The target is an Rrf2 family transcriptional regulator from Caldisericota. Its sequence is: MVITSLEGYALRALVYIALKENKKASVSEIAEKNGISFSYILRICSTLREKGILESNKGRKGGYTLKRDPSTISLLEVVKAVGKDSIEIKCDFGKNKAANCYNIDCMLMPEWKKIKIKFNNLMSDIKLSNFIQGGLNASPANKGC

The site combines a helix and loop near the target's N-terminus, a stretch in the middle of the chain and a helix near the C-terminus. The binder is an antibody Fv, which starts as: VH: QVQLQESGPGLVKPSETLSLTCTVSGFSVSDYTWHWVRQAPGKGLEWLGVIDDSGETDYNTPFTSRLTISVDTSKNQFSLKLSSVTAADTAVYYCARSVSTTFDHWGQGTLVTVSS VL: EIVLTQSPDFQSVTPKEKVTITCRASQSVVIFLHWYQQKPDQSPKLLIKHATILESGIPSRFSGSGSGTDFTLTINSLEAEDAATYYCQQSWKYPRTFGQGTKLEIK

Structure prediction before any mutation:
């Protein structure tokens, strides 16, 4: 599992929208104010809308708003929405009996599954509202974090 | 330092239009979001509406048909017009700046009385 | 429209005592709840922003807590100058709304 710039940009966009006076922002506004490429923000917002985290508003003054209360949106949900987001244990299942992780050579799989569950639980317990509060404490000089 | 000063007539006749101006010093009116809030004598605070840095407005539901908020960037001012006033519109009117969704600066307030 | 209900409406308190004022929202406002102080014949003054963050220049005896629907303003050691009316205000949605106010008086 890797937290990439894509997941960070998604969180940045969501926090930015939540901090807006009308809780709404266009792709170009998000991109410009956060120093992120328009194409990244366009893809991120479209994906977050498809996953039910953002809602698009039609019309001349369109933009994106949060569809749900930020305290109900987990870090895990955001990471899964925009990326390949869980620890995946890659084994060659079903095609090579000697290499199957669930057979004789997969004595580590029980512990890998426990580790995956712990990571997922950690990310599930962290909410977007936590990042919003952190963003309210950040200085303008720290916006790249 | 940011200062906001409300100005306008203190007395308005019923059915006429209440018109107030907020003069902003210390910052450009085009860089922030601006609100009007009022307080009837002895009562609590009531939010009237907002104009943002793109010129978009939003008004509290009871005022949507009577309220206009506008900006004059050449004078560094924003204004309120409330039409068809009644005695219920008697209040102290405050202009306020919003930063990060909070009202961090308020004008001193101006009392407007609606009376024949 | 999000209704904010403060408690108590009025409180008479002795100096140096701890004062607690609550604000309940009719629906979640997340952390977008702010506290203002208003002294007679003065404009409101921002005290606490986003539930817990003390505004610059405000004495450390003031603090805020809460999230979602239940919020608290605390004055840990009341001073005479703290006699005022206190308002909570939400900024999660338009229209912005205020609580009905809590008036503090000094005994």
């Amino acid at each position: 599992m890797v937290i990439t710039s894509l997941e960070g940009y998604a969180l940045r966009a969501l926090v930015y929208i939540a901090l807006k006076e009308n809780k709404k922002a266009s792709v170009s506004e998000i991109a410009e104010k956060n120093g992120i490429s328009f194409s990244y923000i366009l893809r991120i917002c479209s994906t977050l809308r498809e996953k039910g985290i953002l809602e698009s508003n039609k019309g001349r003054k369109g933009g994106y708003t949060l569809k749900r209360d930020p305290s109900t949106i987990s870090l895990l949900e955001v990471v899964k929405a925009v990326g390949k987001d869980s620890i995946e244990i890659k084994c060659d299942f079903g095609k090579n009996k000697a290499a199957n992780c669930y057979n004789i050579d997969c004595m580590l799989m029980p512990e890998w599954k426990k580790i995956k569950i712990k990571f997922n639980n950690l990310m599930s317990d962290i909410k977007l509202s936590n990042f919003i509060q952190g963003g309210l404490n950040a200085s303008p000089a720290n916006k790249g974090c | 330092q940011v200062q906001l000063q409300e100005s306008g007539p203190g007395l308005v006749k019923p059915s006429e239009t209440l018109s107030l101006t907020c003069t902003v010093s210390g910052f450009s009116v085009s860089d922030y979001t601006w609100h009007w809030v009022r307080q009837a004598p002895g009562k609590g605070l009531e939010w009237l509406g907002v104009i943002d840095d793109s010129g978009e407005t939003d008004y509290n539901t009871p005022f949507t048909s009577r309220l206009t908020i506008s900006v004059d960037t050449s004078k560094n001012q924003f204004s309120l017009k409330l039409s068809s006033v009644t005695a219920a519109d008697t209040a102290v009117y405050y202009c306020a700046r919003s930063v990060s969704t909070t009202f961090d600066h308020w004008g001193q307030g101006t009392l407007v009385t609606v009376s024949s | 429209e999000i209704v904010l209900t403060q408690s108590p409406d009025f409180q008479s308190v002795t100096p140096k005592e701890k004062v607690t004022i609550t604000c309940r929202a009719s629906q979640s406002v997340v952390i977008f709840l702010h506290w203002y102080q208003q002294k007679p014949d003065q404009s409101p003054k921002l005290l606490i922003k986003h539930a817990t963050i003390l505004e610059s220049g405000i004495p450390s005896r003031f603090s805020g807590s809460g999230s979602g629907t239940d919020f608290t303003l605390t004055i840990n050691s009341l001073e005479a100058e703290d006699a005022a009316t206190y308002y909570c205000q939400q900024s999660w949605k338009y229209p912005r709304t205020f609580g009905q106010g809590t008036k503090l008086e000094i005994k």

Structures and changes in binding alike are predicted by computer, with nothing measured at the bench. Numbering runs sequentially along each chain and follows no antibody scheme.

In the starting model, target Glu21 takes hydrogen bonds from heavy-chain Ser98 and Thr101 and forms a salt bridge with light-chain Arg96. Light-chain Phe32 and Trp92 lie against target Lys23, while light-chain Ile31 and His50 cover part of the target's C-terminal helix.

Round 1 tests light-chain F32W, which is predicted to diminish binding. Phe32, in CDR-L1, nestles among target Ala18, Leu19, Lys23 and Ile132. With tryptophan there, the complex cannot be modelled reliably, perhaps because the double ring is too large for that space. The starting design remains the running best.

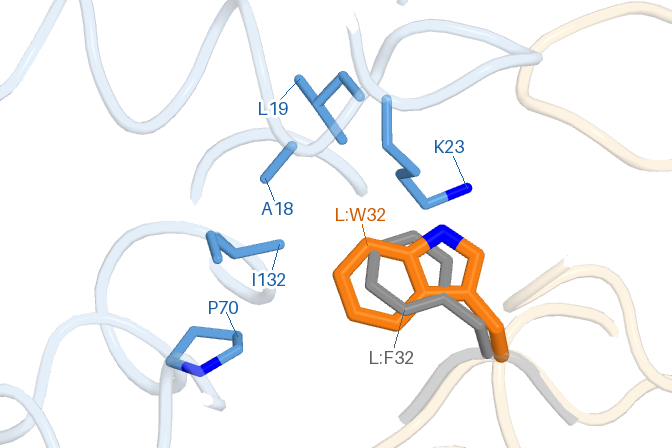
Light-chain F32W, with the old side chain in gray, the new one in orange and target Ala18, Leu19, Lys23, Pro70 and Ile132 in blue. Throughout, dashed lines are the polar contacts of just the one model drawn; a bond that most other predictions lack is treated as absent in the text.

In round 2, heavy-chain V99Q leaves predicted binding about the same. Valine and glutamine both only graze target Glu21, so this CDR-H3 side chain seems to contribute little. Valine stays.

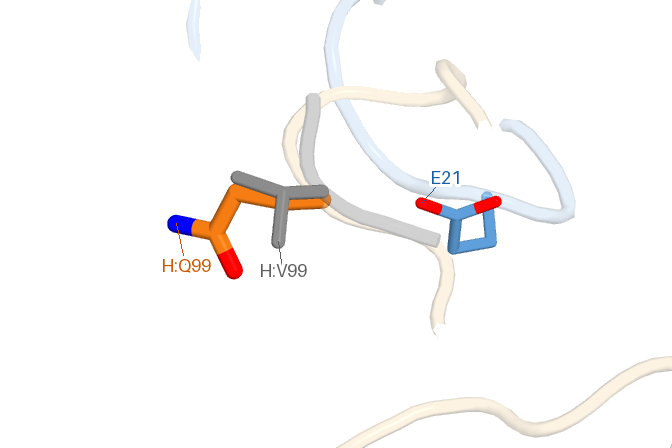
Heavy-chain V99Q beside target Glu21.

Round 3 tests light-chain F32Y, and the modelled interface improves. Tyrosine still rests on target Lys23 and trades phenylalanine's other packing for a hydrogen bond to the backbone of target Ala18. The added hydroxyl plausibly anchors the ring at little cost in bulk. Among other shifts, heavy-chain His35 replaces heavy-chain Thr101 as a hydrogen-bond partner of target Glu21, and heavy-chain Ser100 meets target Leu19. This variant becomes the running best.

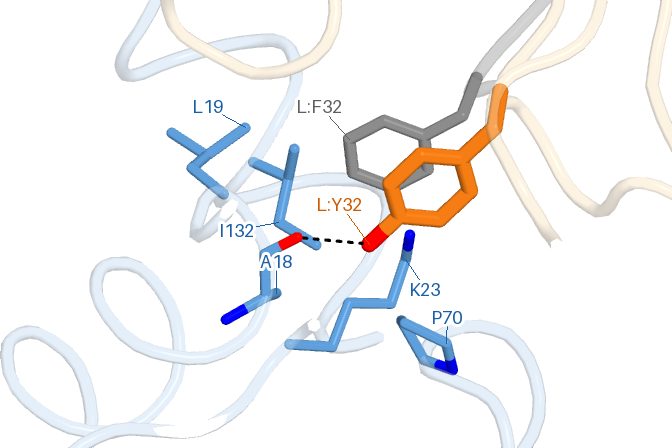
Light-chain F32Y among target Ala18, Leu19, Lys23 and Ile132.

Heavy-chain S100Y, in round 4, is predicted to boost binding. Serine at this CDR-H3 position reaches only target Leu19, whereas tyrosine spans target Leu19 and Leu136. A broad ring likely suits the hydrophobic surface these leucines form. The mutation is carried forward.

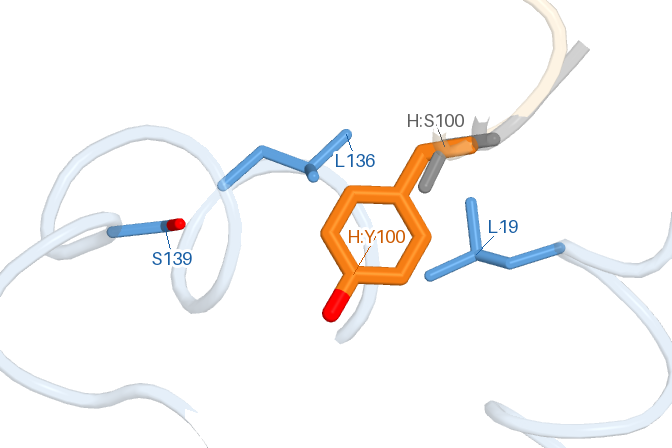
Heavy-chain S100Y with target Leu19, Leu136 and Ser139.

With heavy-chain S98F in round 5, predicted binding is sharply reduced. Ser98, in CDR-H3, hydrogen-bonds to target Glu21, and the variant yields no dependable binding geometry. Phenylalanine removes the hydroxyl and probably crowds a charged group that needs polar partners. Serine is kept.

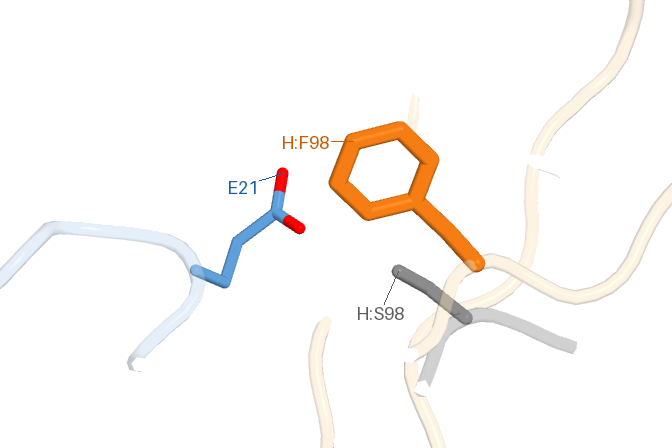
Heavy-chain S98F beside target Glu21.

Round 6 brings light-chain I31L, which is predicted to be harmless but no help. Isoleucine in CDR-L1 lies across target Ser129, Ile132 and Gln133, while leucine keeps only Gln133. The narrower contact carries no evident cost, suggesting some tolerance here. The running best retains isoleucine.

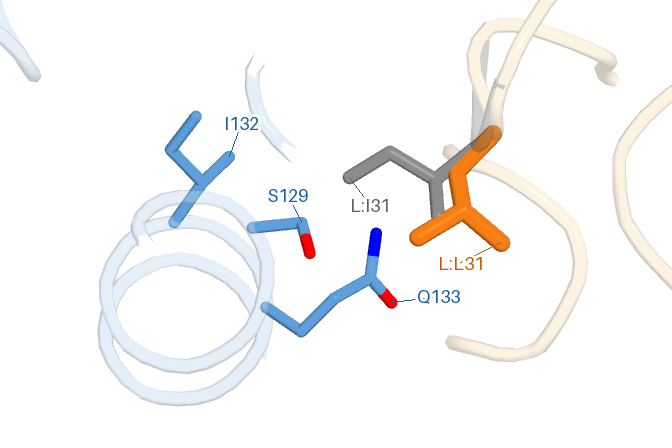
Light-chain I31L with target Ser129, Ile132 and Gln133.

In round 7, heavy-chain T101Y makes the modelled interface deteriorate severely. In the running best, this CDR-H3 threonine sits at the edge of contact with target Leu19, Lys20, Glu21 and Lys23. The tyrosine variant cannot be placed on the target with confidence, and a likely reason is that the gap is too tight for a ring. It is set aside.

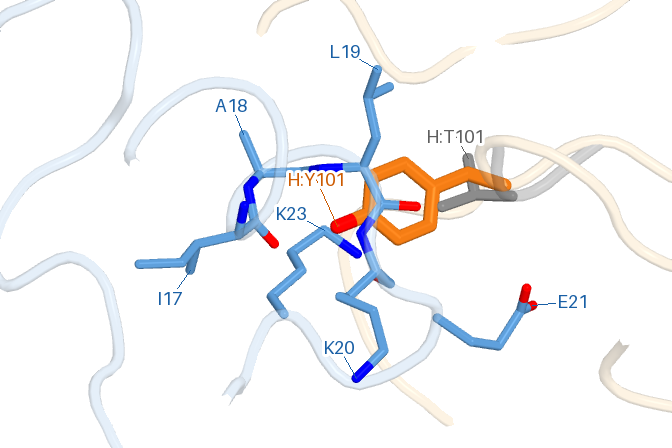
Heavy-chain T101Y laid onto the earlier design's pose, near target Leu19, Lys20, Glu21 and Lys23.

Round 8 tests heavy-chain E56Y, and predicted binding is reduced. Glu56, in CDR-H2, only brushes target Lys61 in the running best, though the two form a salt bridge in the starting model. Tyrosine finds no consistent partner. Even a loose attraction between opposite charges may be worth having, and glutamate stays.

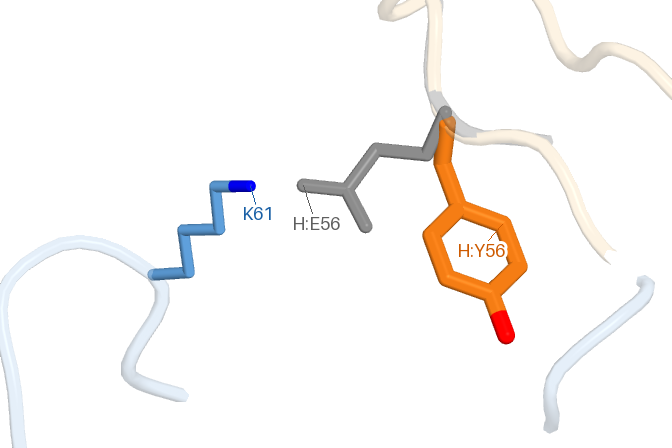
Heavy-chain E56Y near target Lys61.

Heavy-chain Y100R, in round 9, is predicted to be harmful. Arginine keeps target Leu136, reaches target Pro140 and hydrogen-bonds to the target backbone at Gly135 and Ala138, but it gives up tyrosine's contact with target Leu19. Target Glu21 also switches from heavy-chain His35 back to heavy-chain Thr101. The new bonds apparently do not make up for a ring covering both leucines, and the mutation is dropped.

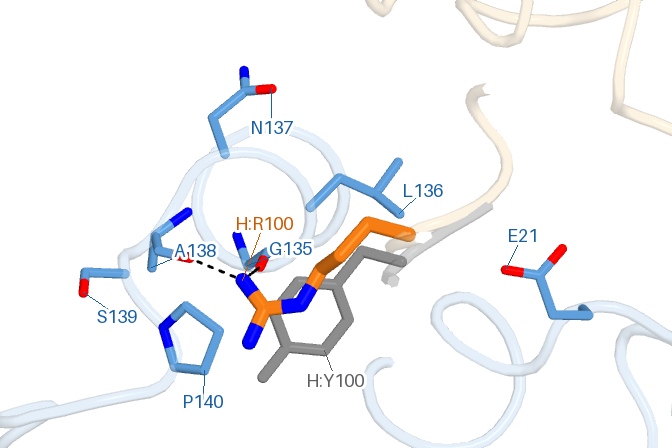
Heavy-chain Y100R with target Gly135, Leu136, Ala138 and Pro140.

Round 10 introduces light-chain V30Y, which is predicted to diminish binding greatly. Either residue in this CDR-L1 position leans on target Asp69. With tyrosine, however, light-chain Trp92 loses its packing against target Asp69 and Pro70, and heavy-chain His35 loses its packing against target Glu21. The larger side chain may disturb its neighbours, and valine is retained.

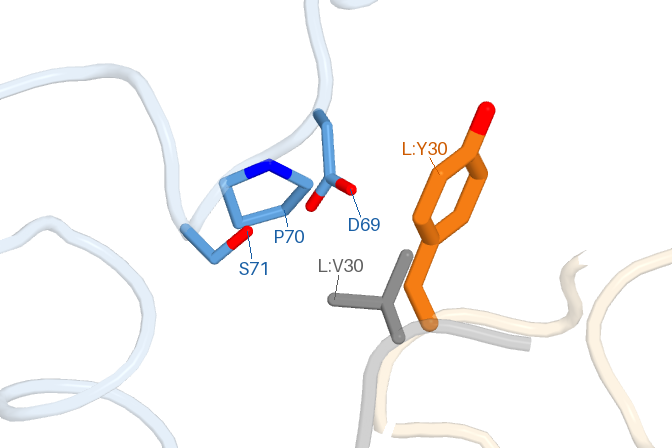
Light-chain V30Y with target Asp69, Pro70 and Ser71.

With heavy-chain T101I in round 11, the modelled interface deteriorates. Isoleucine presses against target Leu19, Lys20, Glu21 and Lys23, which threonine only skims. Together with the tyrosine result, this suggests that extra nonpolar bulk is unwelcome beside this charged loop, even when it adds contact. Threonine stays.

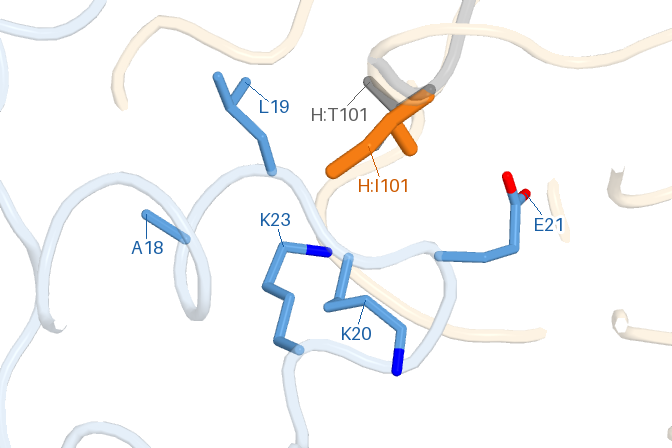
Heavy-chain T101I among target Leu19, Lys20, Glu21 and Lys23.

Round 12 tests heavy-chain Y100K, and predicted binding is reduced. Like arginine, lysine touches target Leu136 and bonds to the target backbone at Gly135 and Ala138 while leaving target Leu19. The binder shifts on the target, and heavy-chain His35 again lets go of target Glu21. Both flexible cations seem a poorer match for this patch than tyrosine, which remains.

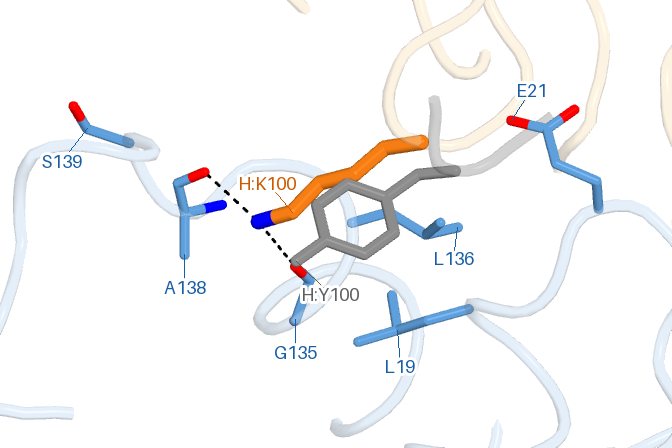
Heavy-chain Y100K with target Leu19, Gly135, Leu136 and Ala138.

In round 13, light-chain T52K leaves predicted binding essentially unchanged. The CDR-L2 threonine makes marginal contact with target Gln133, and lysine lies more fully against it. That extra contact brings no apparent benefit, so the running best stands.

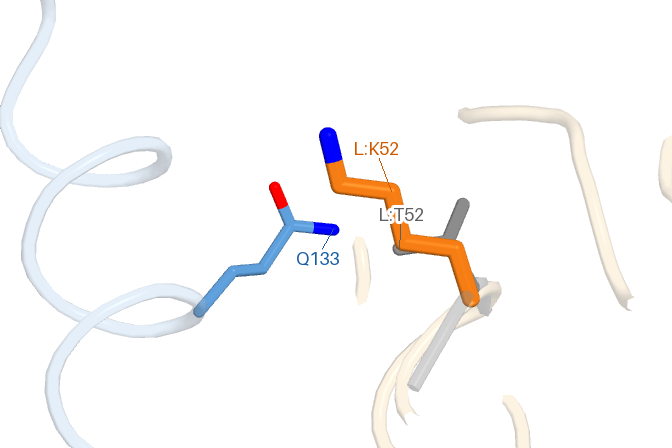
Light-chain T52K beside target Gln133.

Round 14 brings heavy-chain T33S, which is predicted to be helpful. Threonine and serine at this CDR-H1 position both sit against target Glu21, so the contacts do not explain the gain. Losing a methyl group might ease the fit around the glutamate. The mutation joins the running best.

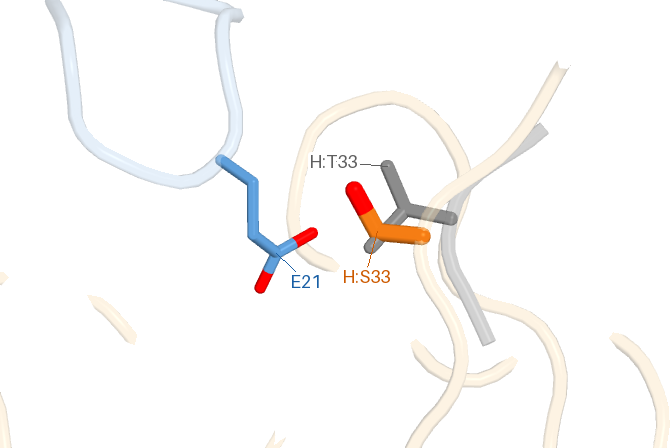
Heavy-chain T33S beside target Glu21.

Light-chain S91L, in round 15, is predicted to diminish binding. The backbone hydrogen bond between this CDR-L3 residue and target Lys23 survives. Elsewhere, the heavy chain gains packing on target Glu21 and Leu19, while light-chain Ile53 loses target Leu136. Leucine's bulk may alter how the two chains sit, though the cause is unclear. Serine is kept.

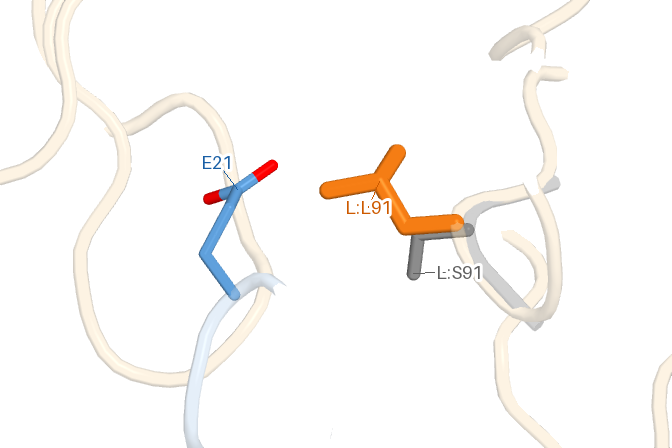
Light-chain S91L near target Glu21.

Round 16 tests light-chain Y32Q, and the modelled interface deteriorates sharply. Glutamine preserves the hydrogen bond to the backbone of target Ala18 and adds one to target Lys23, but the ring's packing on that lysine is gone. Light-chain Trp92 also loses its backbone hydrogen bond with the lysine, and light-chain Ile31 and Ile53 lose some contact with the target's C-terminal helix. Hydrogen bonds alone appear unable to replace the aromatic face, and tyrosine stays.

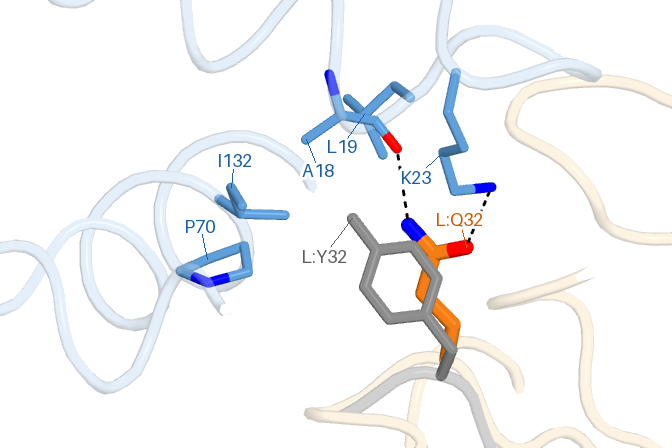
Light-chain Y32Q among target Ala18, Leu19, Lys23 and Ile132.

The best design of the series carries light-chain F32Y with heavy-chain S100Y and T33S. Its interface is modelled with confidence, and its predicted binding is far better than that of the start. Its sequence is: VH: QVQLQESGPGLVKPSETLSLTCTVSGFSVSDYSWHWVRQAPGKGLEWLGVIDDSGETDYNTPFTSRLTISVDTSKNQFSLKLSSVTAADTAVYYCARSVYTTFDHWGQGTLVTVSS VL: EIVLTQSPDFQSVTPKEKVTITCRASQSVVIYLHWYQQKPDQSPKLLIKHATILESGIPSRFSGSGSGTDFTLTINSLEAEDAATYYCQQSWKYPRTFGQGTKLEIK

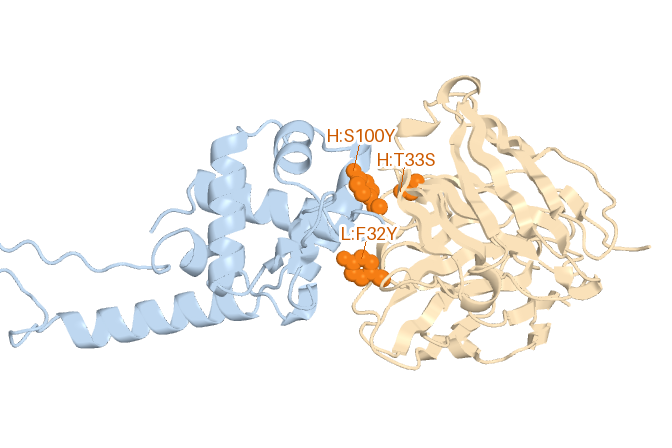
The whole final complex, with the target in pale blue, the binder in pale orange and the side chains that differ from the start as orange spheres.

The predictions favor a binder that surrounds target Glu21 with polar partners: small serines at heavy-chain 33 and 98, a hydrogen bond from heavy-chain His35 and a salt bridge from light-chain Arg96. They also favor two tyrosines, one at light-chain 32 to lie on target Lys23 and bond to the backbone of target Ala18, and one at heavy-chain 100 to cover target Leu19 and Leu136. Light-chain Trp92 against target Lys23, Asp69 and Pro70, and heavy-chain Glu56 near target Lys61, support this core. The roles of the binder's His35, Trp92 and Arg96 rest on modelled contacts alone, since none is mutated.

The substitutions tried at heavy-chain 99 and light-chain 31 and 52 make little predicted difference. The models disfavor added bulk at heavy-chain 98 and 101 and light-chain 30 and 91, tyrosine in place of the acid at heavy-chain 56, long cations at heavy-chain 100, and either an oversized ring or a ringless amide at light-chain 32.